Side-chain swaps in a nanobody designed against a RimJ/RimL acetyltransferase

The target was a protein N-acetyltransferase of the RimJ/RimL family from Bacillota. Its site was formed mostly by helices, with neighbouring strands and loops, and presented both charged and hydrophobic side chains.

Target sequence: MDIRYRKVKKEDGYEWYTLLDSVWRVAYSEIFPKELFDARDYAREDRARGFTEEKFLGERKIAYVAECEEKIVGLMFGSLDSDYEYFKNDFADLVALYVYPEYQGMGIGTALRDIFVDWAKGKNSKQMVIGVLKDNTKARKVYESWGGKLSEYEHEFVQMNVGYPEVFYTFEI

Starting nanobody (VHH), numbered sequentially along the chain: QVQLQESGGGLVQPGGSLRLSCAASGSISSNTVFGWYRQPPGKQREWVATIAGDGSTDYADSVKGRFAISRDNAKNTVYLQMNDLKPEDTAVYYCNAYDLIDFSWGQGTQVTVSS

Backbone model:
């Protein structure tokens, strides 16, 4: 199976959000209300039309996809400008890392992470951070297996006026 | 992430008008898609209107011709002009933002249409 990794391009928008929303529904179905996933599905075409290279790429942003036989099967987005004040200015933030369930366990997620890490090192970052819902035990085990250290910082991730605990793993890079 | 704060809700008589505002801050771009949703008493949250980054708009059938969504990019504010209000329009109205990775939702503003 031949997996190619490349920067996003404008034409990826529909596949990007299809992947993102599909994996969200699988990963978070027991956490978030159904109405959230339906709202994301409804907005997919509008979000895809707004997808641009400028929004996802730049001096301080990176986004990559993994392709298998010209299908996008994985995505990564990261930023040097974390939205979390606790990590602002000191941590490169791996904001999103998602792979279709049927393509998991093949090293795709690790390859996308390594692309982000190499890029962040090239920007002279010494640390990175990834946030995760506290109750997402599967993803937390992955980050721990990568050597992540659990931060003392917690955040309340609010969706549809309900708060969900979010925790963070940090890495020296 | 985008932070959203709605305002402009209130009590209005049938046939009246209200204008809702949604002030947005944080990681906003010209590509950000905004929407209005509402949650009537005892019902699930439902879509009302969307405005895309290119300014194109779309509406639920129940509000077409009565509601108008607009945006002021200089102020990072989205509006919902609601005309010819009916009792069935009573709901908490929520602004949301559709961008890169995350959905963001406001706290909501109550609209009550009653004599």
């Amino acid at each position: 199976m031949d997996i190619r990794y490349r920067k996003v391009k404008k034409e990826d928008g529909y596949e990007w959000y299809t992947l993102l929303d599909s994996v969200w529904r699988v990963a978070y179905s027991e956490i978030f209300p159904k109405e959230l996933f339906d709202a994301r599905d409804y907005a997919r075409e509008d979000r895809a039309r707004g997808f641009t290279e400028e929004k996802f790429l730049g001096e301080r942003k990176i986004a990559y996809v993994a392709e298998c036989e010209e299908k996008i099967v994985g995505l990564m987005f990261g930023s040097l400008d974390s939205d979390y004040e606790y990590f602002k200015n000191d941590f490169a933030d791996l904001v999103a890392l998602y792979v279709y369930p049927e393509y998991q366990g093949m090293g795709i997620g690790t390859a996308l992470r390594d692309i982000f890490v190499d890029w962040a090192k090239g920007k002279n970052s010494k640390q990175m951070v990834i946030g995760v819902l506290k109750d997402n035990t599967k993803a937390r085990k992955v980050y721990e297996s990568w050597g992540g250290k659990l931060s003392e910082y917690e955040h309340e991730f609010v969706q549809m006026n309900v708060g969900y605990p979010e925790v963070f793993y940090t890495f020296e890079i | 992430q985008v932070q959203l704060q709605e305002s402009g809700g209130g009590l209005v008589q049938p046939g009246g008008s209200l204008r809702l505002s949604c002030a947005a801050s944080g990681s906003i771009s010209s590509n950000t898609v905004f929407g209005w949703y509402r949650q009537p008493p005892g019902k699930q949250r439902e879509w009302v209107a969307t405005i895309a980054g290119d300014g194109s708009t779309d509406y639920a059938d129940s509000v077409k011709g009565r509601f108008a969504i607009s945006r002021d990019n200089a102020k990072n504010t989205v509006y919902l002009q609601m005309n010819d209000l009916k009792p069935e329009d009573t709901a908490v109205y929520y602004c949301n933002a559709y961008d890169l990775i995350d959905f963001s939702w406001g706290q909501g503003t109550q609209v009550t249409v009653s004599s």

All structures and effects described here came from computation, not from experiment. In the starting model, the nanobody's third complementarity-determining region (CDR3) laid Tyr98 against target Ala43 and Arg47, and Leu100 and Ile101 against target Phe77 and its neighbours. CDR1 and the framework also touched the site. Each design was compared with its parent sequence, the best found up to that point.

S29I+F103L, in CDR1 and CDR3, gave a large predicted gain and became the parent sequence. Phe103 had contacted target Leu36, Ala39, Arg40 and Arg47, with a backbone hydrogen bond to Gln159, whereas Leu103 kept only the arginines. Position 29 moved from grazing target Lys55 to grazing Asp83, and binder Thr50 gained a hydrogen bond to target Asp46. The smaller leucine may have let the nanobody settle differently, but neither swap was tested alone.

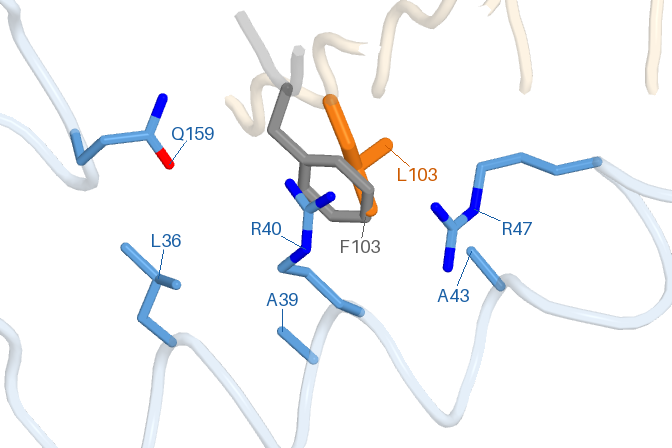
F103L beside target Leu36, Arg40 and Arg47, with the old side chain gray, the new one orange and target residues blue. Only one of the repeated predictions is pictured each time, with dashes for its possible hydrogen bonds; the text counts only contacts that most of the models share.

V33E+D99I, in the same loops, was predicted to be tolerated, without displacing the parent sequence. Glu33 formed a salt bridge with target Lys55, which valine had hardly reached, while Ile99 lost the backbone hydrogen bond to target Tyr17. Binder Asp102 also came near the like-charged target Asp83, so favourable and unfavourable changes may have cancelled.

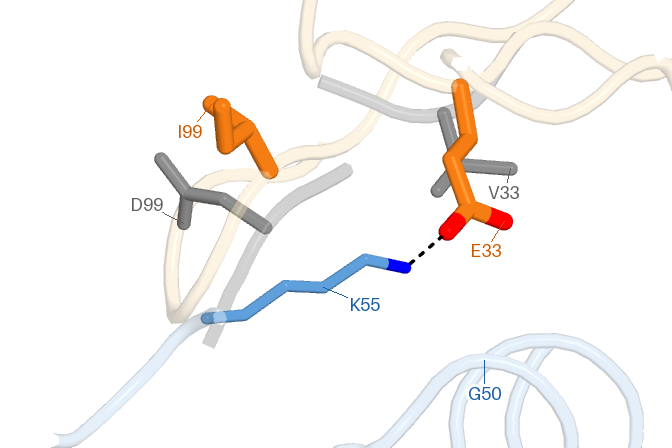
V33E+D99I with target Gly50 and Lys55.

N31D+Y98K scored far below the parent sequence. Tyr98 had hydrogen-bonded to both the side chain and backbone of target Asp46, and Lys98 replaced these bonds with a salt bridge. In CDR1, Asp31 stayed against target Lys55 but lost its backbone hydrogen bond there. Charge pairing apparently could not make up for what the two swaps removed.

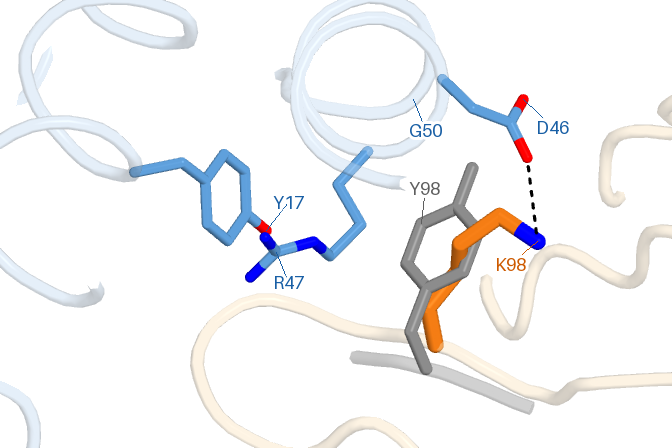
Y98K with target Asp46 and Arg47.

The CDR3 design Y98W+L100P+D102L+L103E was predicted to be severely damaging. It could not be placed reliably on the target, leaving its contacts unknown. In the parent sequence, Leu100 had nestled among target Trp16, Phe51, Phe56 and Phe77 and made a backbone hydrogen bond to Trp16. Proline restricts the backbone and lacks an amide hydrogen, which offered one possible explanation among several.

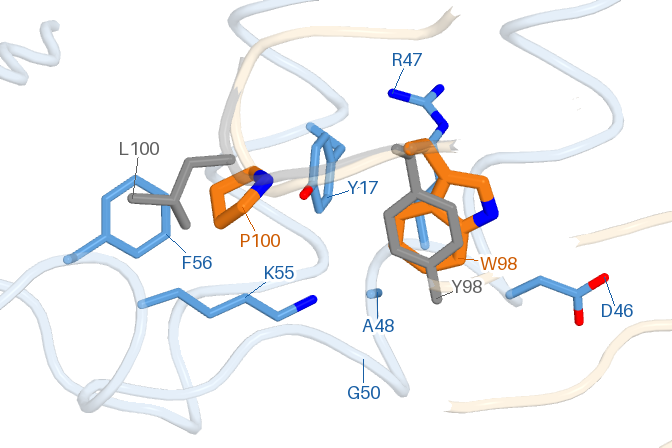
L100P and Y98W with target Tyr17, Asp46, Arg47 and Phe56.

With I29S+Y98F, predicted affinity decreased. Ser29 gave up a marginal contact with target Asp83. Phe98 still lay against target Arg47 but, lacking the tyrosine hydroxyl, made no hydrogen bonds to Asp46. That loss seemed the likelier cause, although the swaps were not separated.

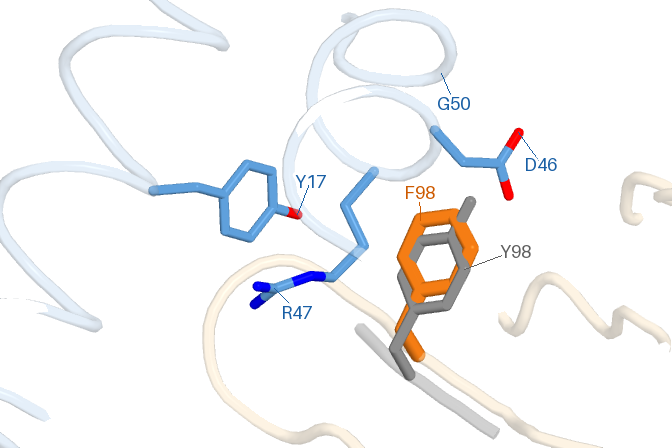
Y98F beside target Asp46, Arg47 and Gly50.

V33W+Y98D+L103H+S104M produced a large predicted loss. No dependable model of the complex emerged, so only the old contacts offered clues. Aspartate at 98 would have put a negative charge near target Asp46, and histidine at 103 would have replaced the aliphatic surface resting on target Arg40 and Arg47.

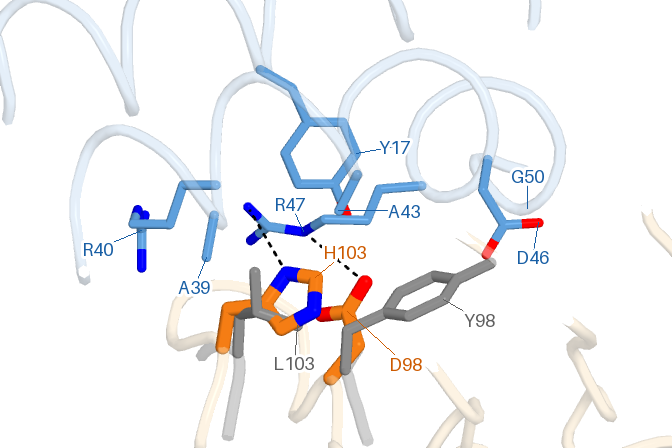
L103H and Y98D with target Arg40, Asp46 and Arg47.

I29S+D54S+I101V+D102G, spanning all three CDRs, left predicted affinity essentially unchanged and was not kept. Val101 retained target Phe77 and Ala96 but lost isoleucine's contact with Trp16 and the backbone hydrogen bond to Arg40. The other three positions had made little or no contact, which probably explained their tolerance. The recurrence of I29S without a net penalty also suggested that Ile29 contributed little.

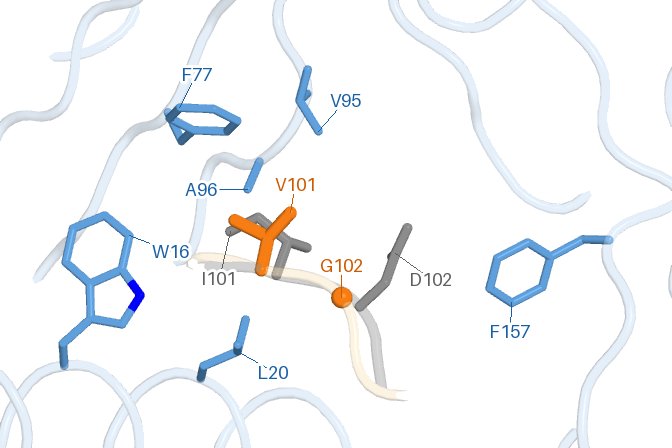
I101V and D102G with target Phe77, Ala96 and Phe157.

N31F+N96L+Y98D+L100V was predicted to impair binding greatly. Its position on the target was too uncertain to assign contacts. The swaps replaced the residues holding target Lys55 (Asn31), Asp46 (Tyr98) and the aromatic pocket (Leu100), and may have weakened all three attachments at once.

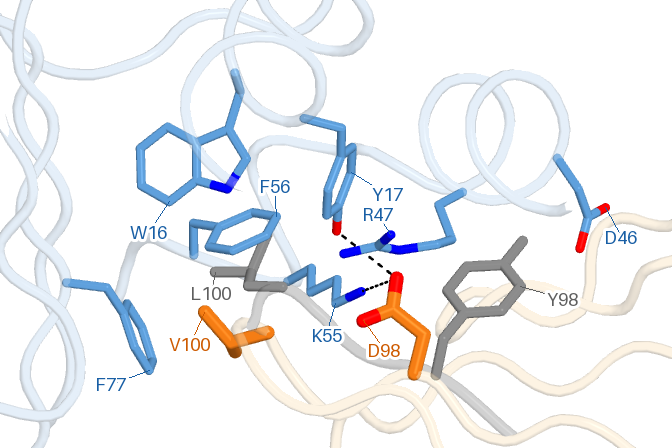
L100V and Y98D with target Trp16, Asp46 and Phe56.

V33W+L100V+I101F scored far below the parent sequence, again without a reliable bound structure. Keeping Tyr98 was therefore not sufficient. Valine may have been too short for the pocket that Leu100 filled, while phenylalanine near target Phe77 and Ala96, or tryptophan near target Lys55, may have been too bulky.

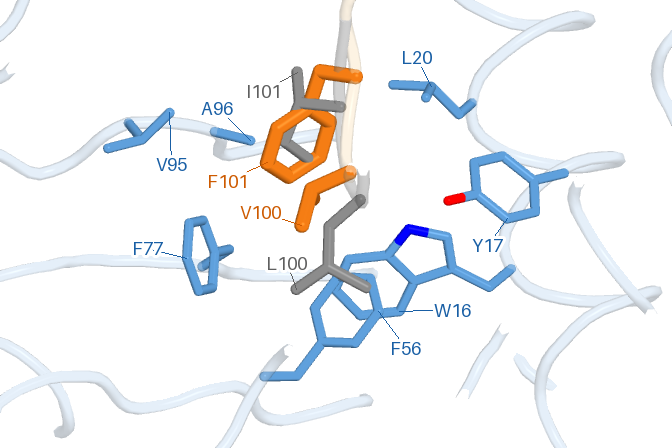
L100V and I101F with target Trp16, Phe77 and Ala96.

S27K+V33D+L100Y was predicted to be advantageous and became the parent sequence. In CDR1, Lys27 kept serine's contact with target Asp83, and Asp33 turned a glancing contact with target Lys55 into a salt bridge. Tyr100 retained target Phe56 and Phe77, exchanged Trp16 and Phe51 for Lys55 and Lys61, and shifted its backbone hydrogen bond to Tyr17. Better charge matching plausibly helped, but its effect could not be separated from that of the tyrosine.

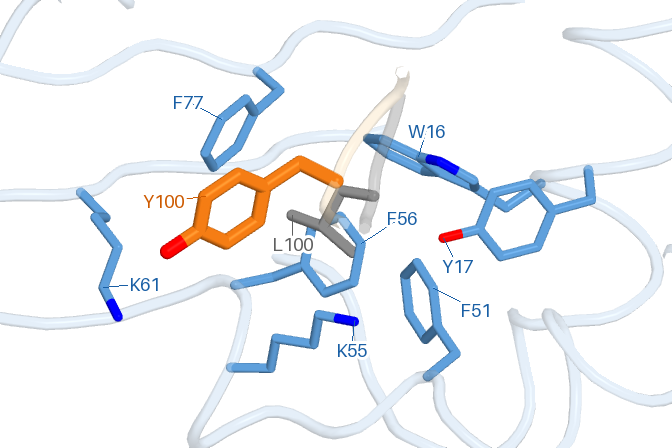
L100Y among target Trp16, Lys55, Phe56, Lys61 and Phe77.

Predicted affinity decreased sharply with D99Q+Y100I+L103Y+S104L, all in CDR3. Gln99 removed a negative charge near target Asp83, but Ile100 lost target Lys61 and the backbone hydrogen bond to Tyr17. Tyr103 added contact with target Arg47 while losing a backbone hydrogen bond that Leu103 made to Gln159 in this parent sequence. Binder Gln1 and Lys27 also lost contacts, suggesting a disturbance that spread beyond the loop.

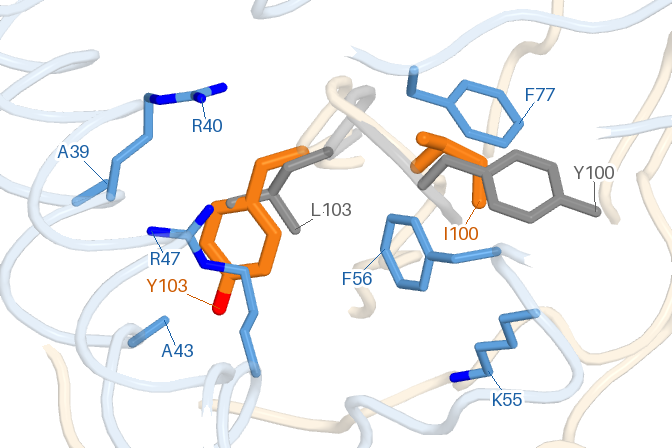
Y100I and L103Y with target Arg40, Arg47, Phe56 and Phe77.

I29H+T50Y brought a predicted loss. His29 formed a hydrogen bond to target Asp83 where isoleucine had made no stable contact. In CDR2, however, Thr50 had touched and hydrogen-bonded to target Asp46, whereas Tyr50 lay against target Arg49, which binder Trp47 no longer contacted. Framework Tyr37 and Trp47 gained hydrogen bonds to Asp46, so the contacts did not clearly explain the result.

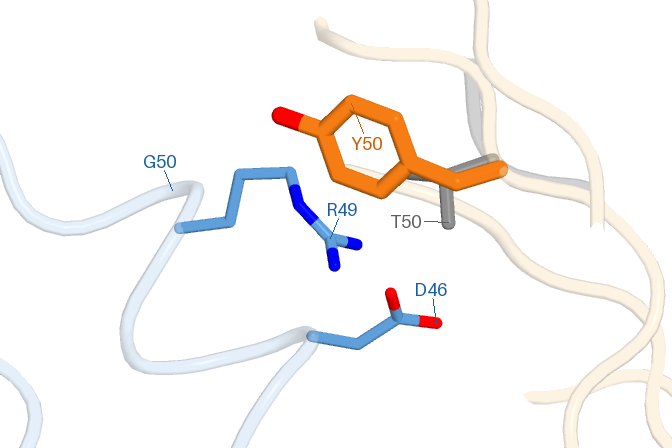
T50Y with target Asp46, Arg49 and Gly50.

N31S+D58E+N96F+Y98T was predicted to be strongly damaging. Ser31 preserved the contacts with target Lys55, and Glu58 in CDR2 preserved a salt bridge with target Arg49. The changes centred on target Asp46, which Phe96 now touched and Thr98 did not reach. Losing the tyrosine's hydrogen bonds was a plausible cause, as was crowding by the new ring.

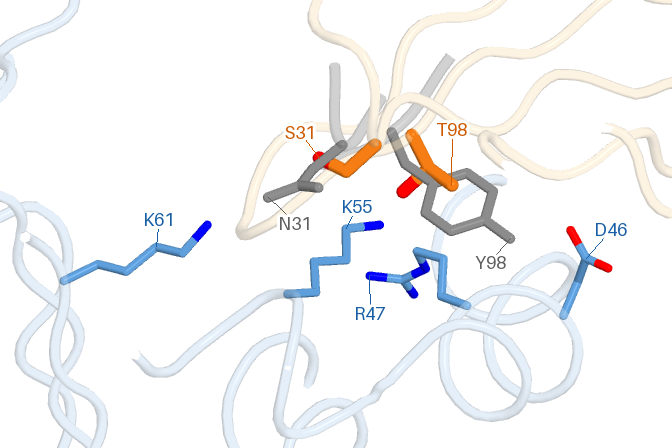
Y98T and N31S with target Asp46, Arg47 and Lys55.

N31S+D58N+Y100L+I101V was predicted to improve binding and was adopted as the parent sequence. Leu100 regained target Trp16 and Phe51, along with the backbone hydrogen bond to Trp16. Val101 sat against target Phe77, Val95 and Ala96, where isoleucine had touched Leu20 and Ala96. Ser31 and the unchanged Ser30 added hydrogen bonds to target Glu54. Together, these changes apparently outweighed the salt bridge to target Arg49 that Asn58 gave up.

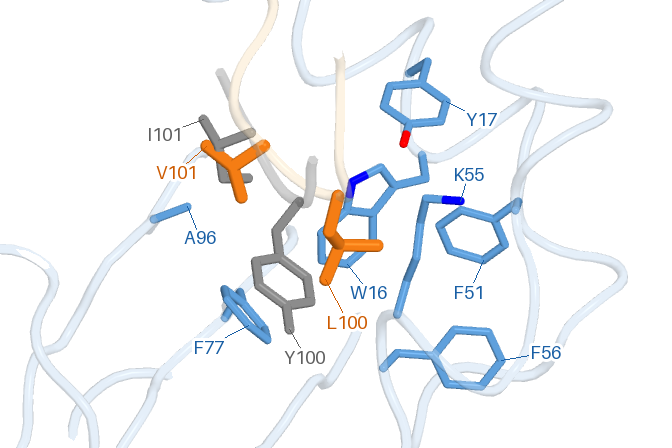
Y100L and I101V with target Trp16, Phe51, Phe77 and Ala96.

S30H+L100G scored below the parent sequence. His30 lost serine's hydrogen bond to target Glu54. Gly100 made a backbone hydrogen bond to target Tyr17 but had no side chain to fill the aromatic pocket. Binder Tyr98 and Asp99 also lost hydrogen bonding, consistent with a loop that was less firmly seated.

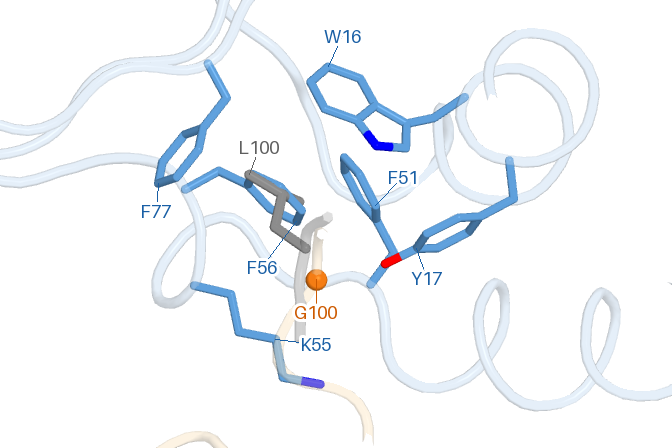
L100G among target Trp16, Phe51, Phe56 and Phe77.

The best design overall was thus the one produced by N31S+D58N+Y100L+I101V. It differed from the start by S27K+S29I+N31S+V33D+D58N+I101V+F103L, showed a large predicted gain over it, and had a confidently modelled interface.

Final sequence: QVQLQESGGGLVQPGGSLRLSCAASGKIISSTDFGWYRQPPGKQREWVATIAGDGSTNYADSVKGRFAISRDNAKNTVYLQMNDLKPEDTAVYYCNAYDLVDLSWGQGTQVTVSS

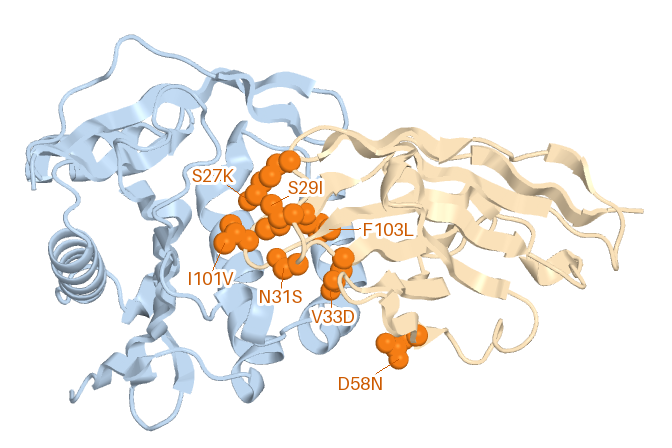
The whole final complex, with the target pale blue, the binder pale orange and the side chains that differ from the start as orange spheres.

The predictions favoured a binder anchored through CDR3. Position 98 was best served by tyrosine, which lay against target Arg47 and hydrogen-bonded to Asp46; every design replacing it scored lower, although always with other swaps present. Position 100 suited a sizeable hydrophobic side chain against target Phe56 and Phe77, with leucine also reaching Trp16 and Phe51, and tyrosine a workable alternative. Valine or isoleucine fitted at 101 beside target Ala96, and leucine at 103 against target Arg40 and Arg47.

Around this core, the favoured designs matched the target's polar surface: Lys27 near target Asp83, Asp33 paired with target Lys55, serines at 30 and 31 bonding to target Glu54, and Thr50 bonding to target Asp46. With the caution that all swaps came in combination, the predictions argued against glycine, proline or beta-branched residues at 100, aromatic bulk at 33, 50, 101 or 103, and any replacement of Tyr98.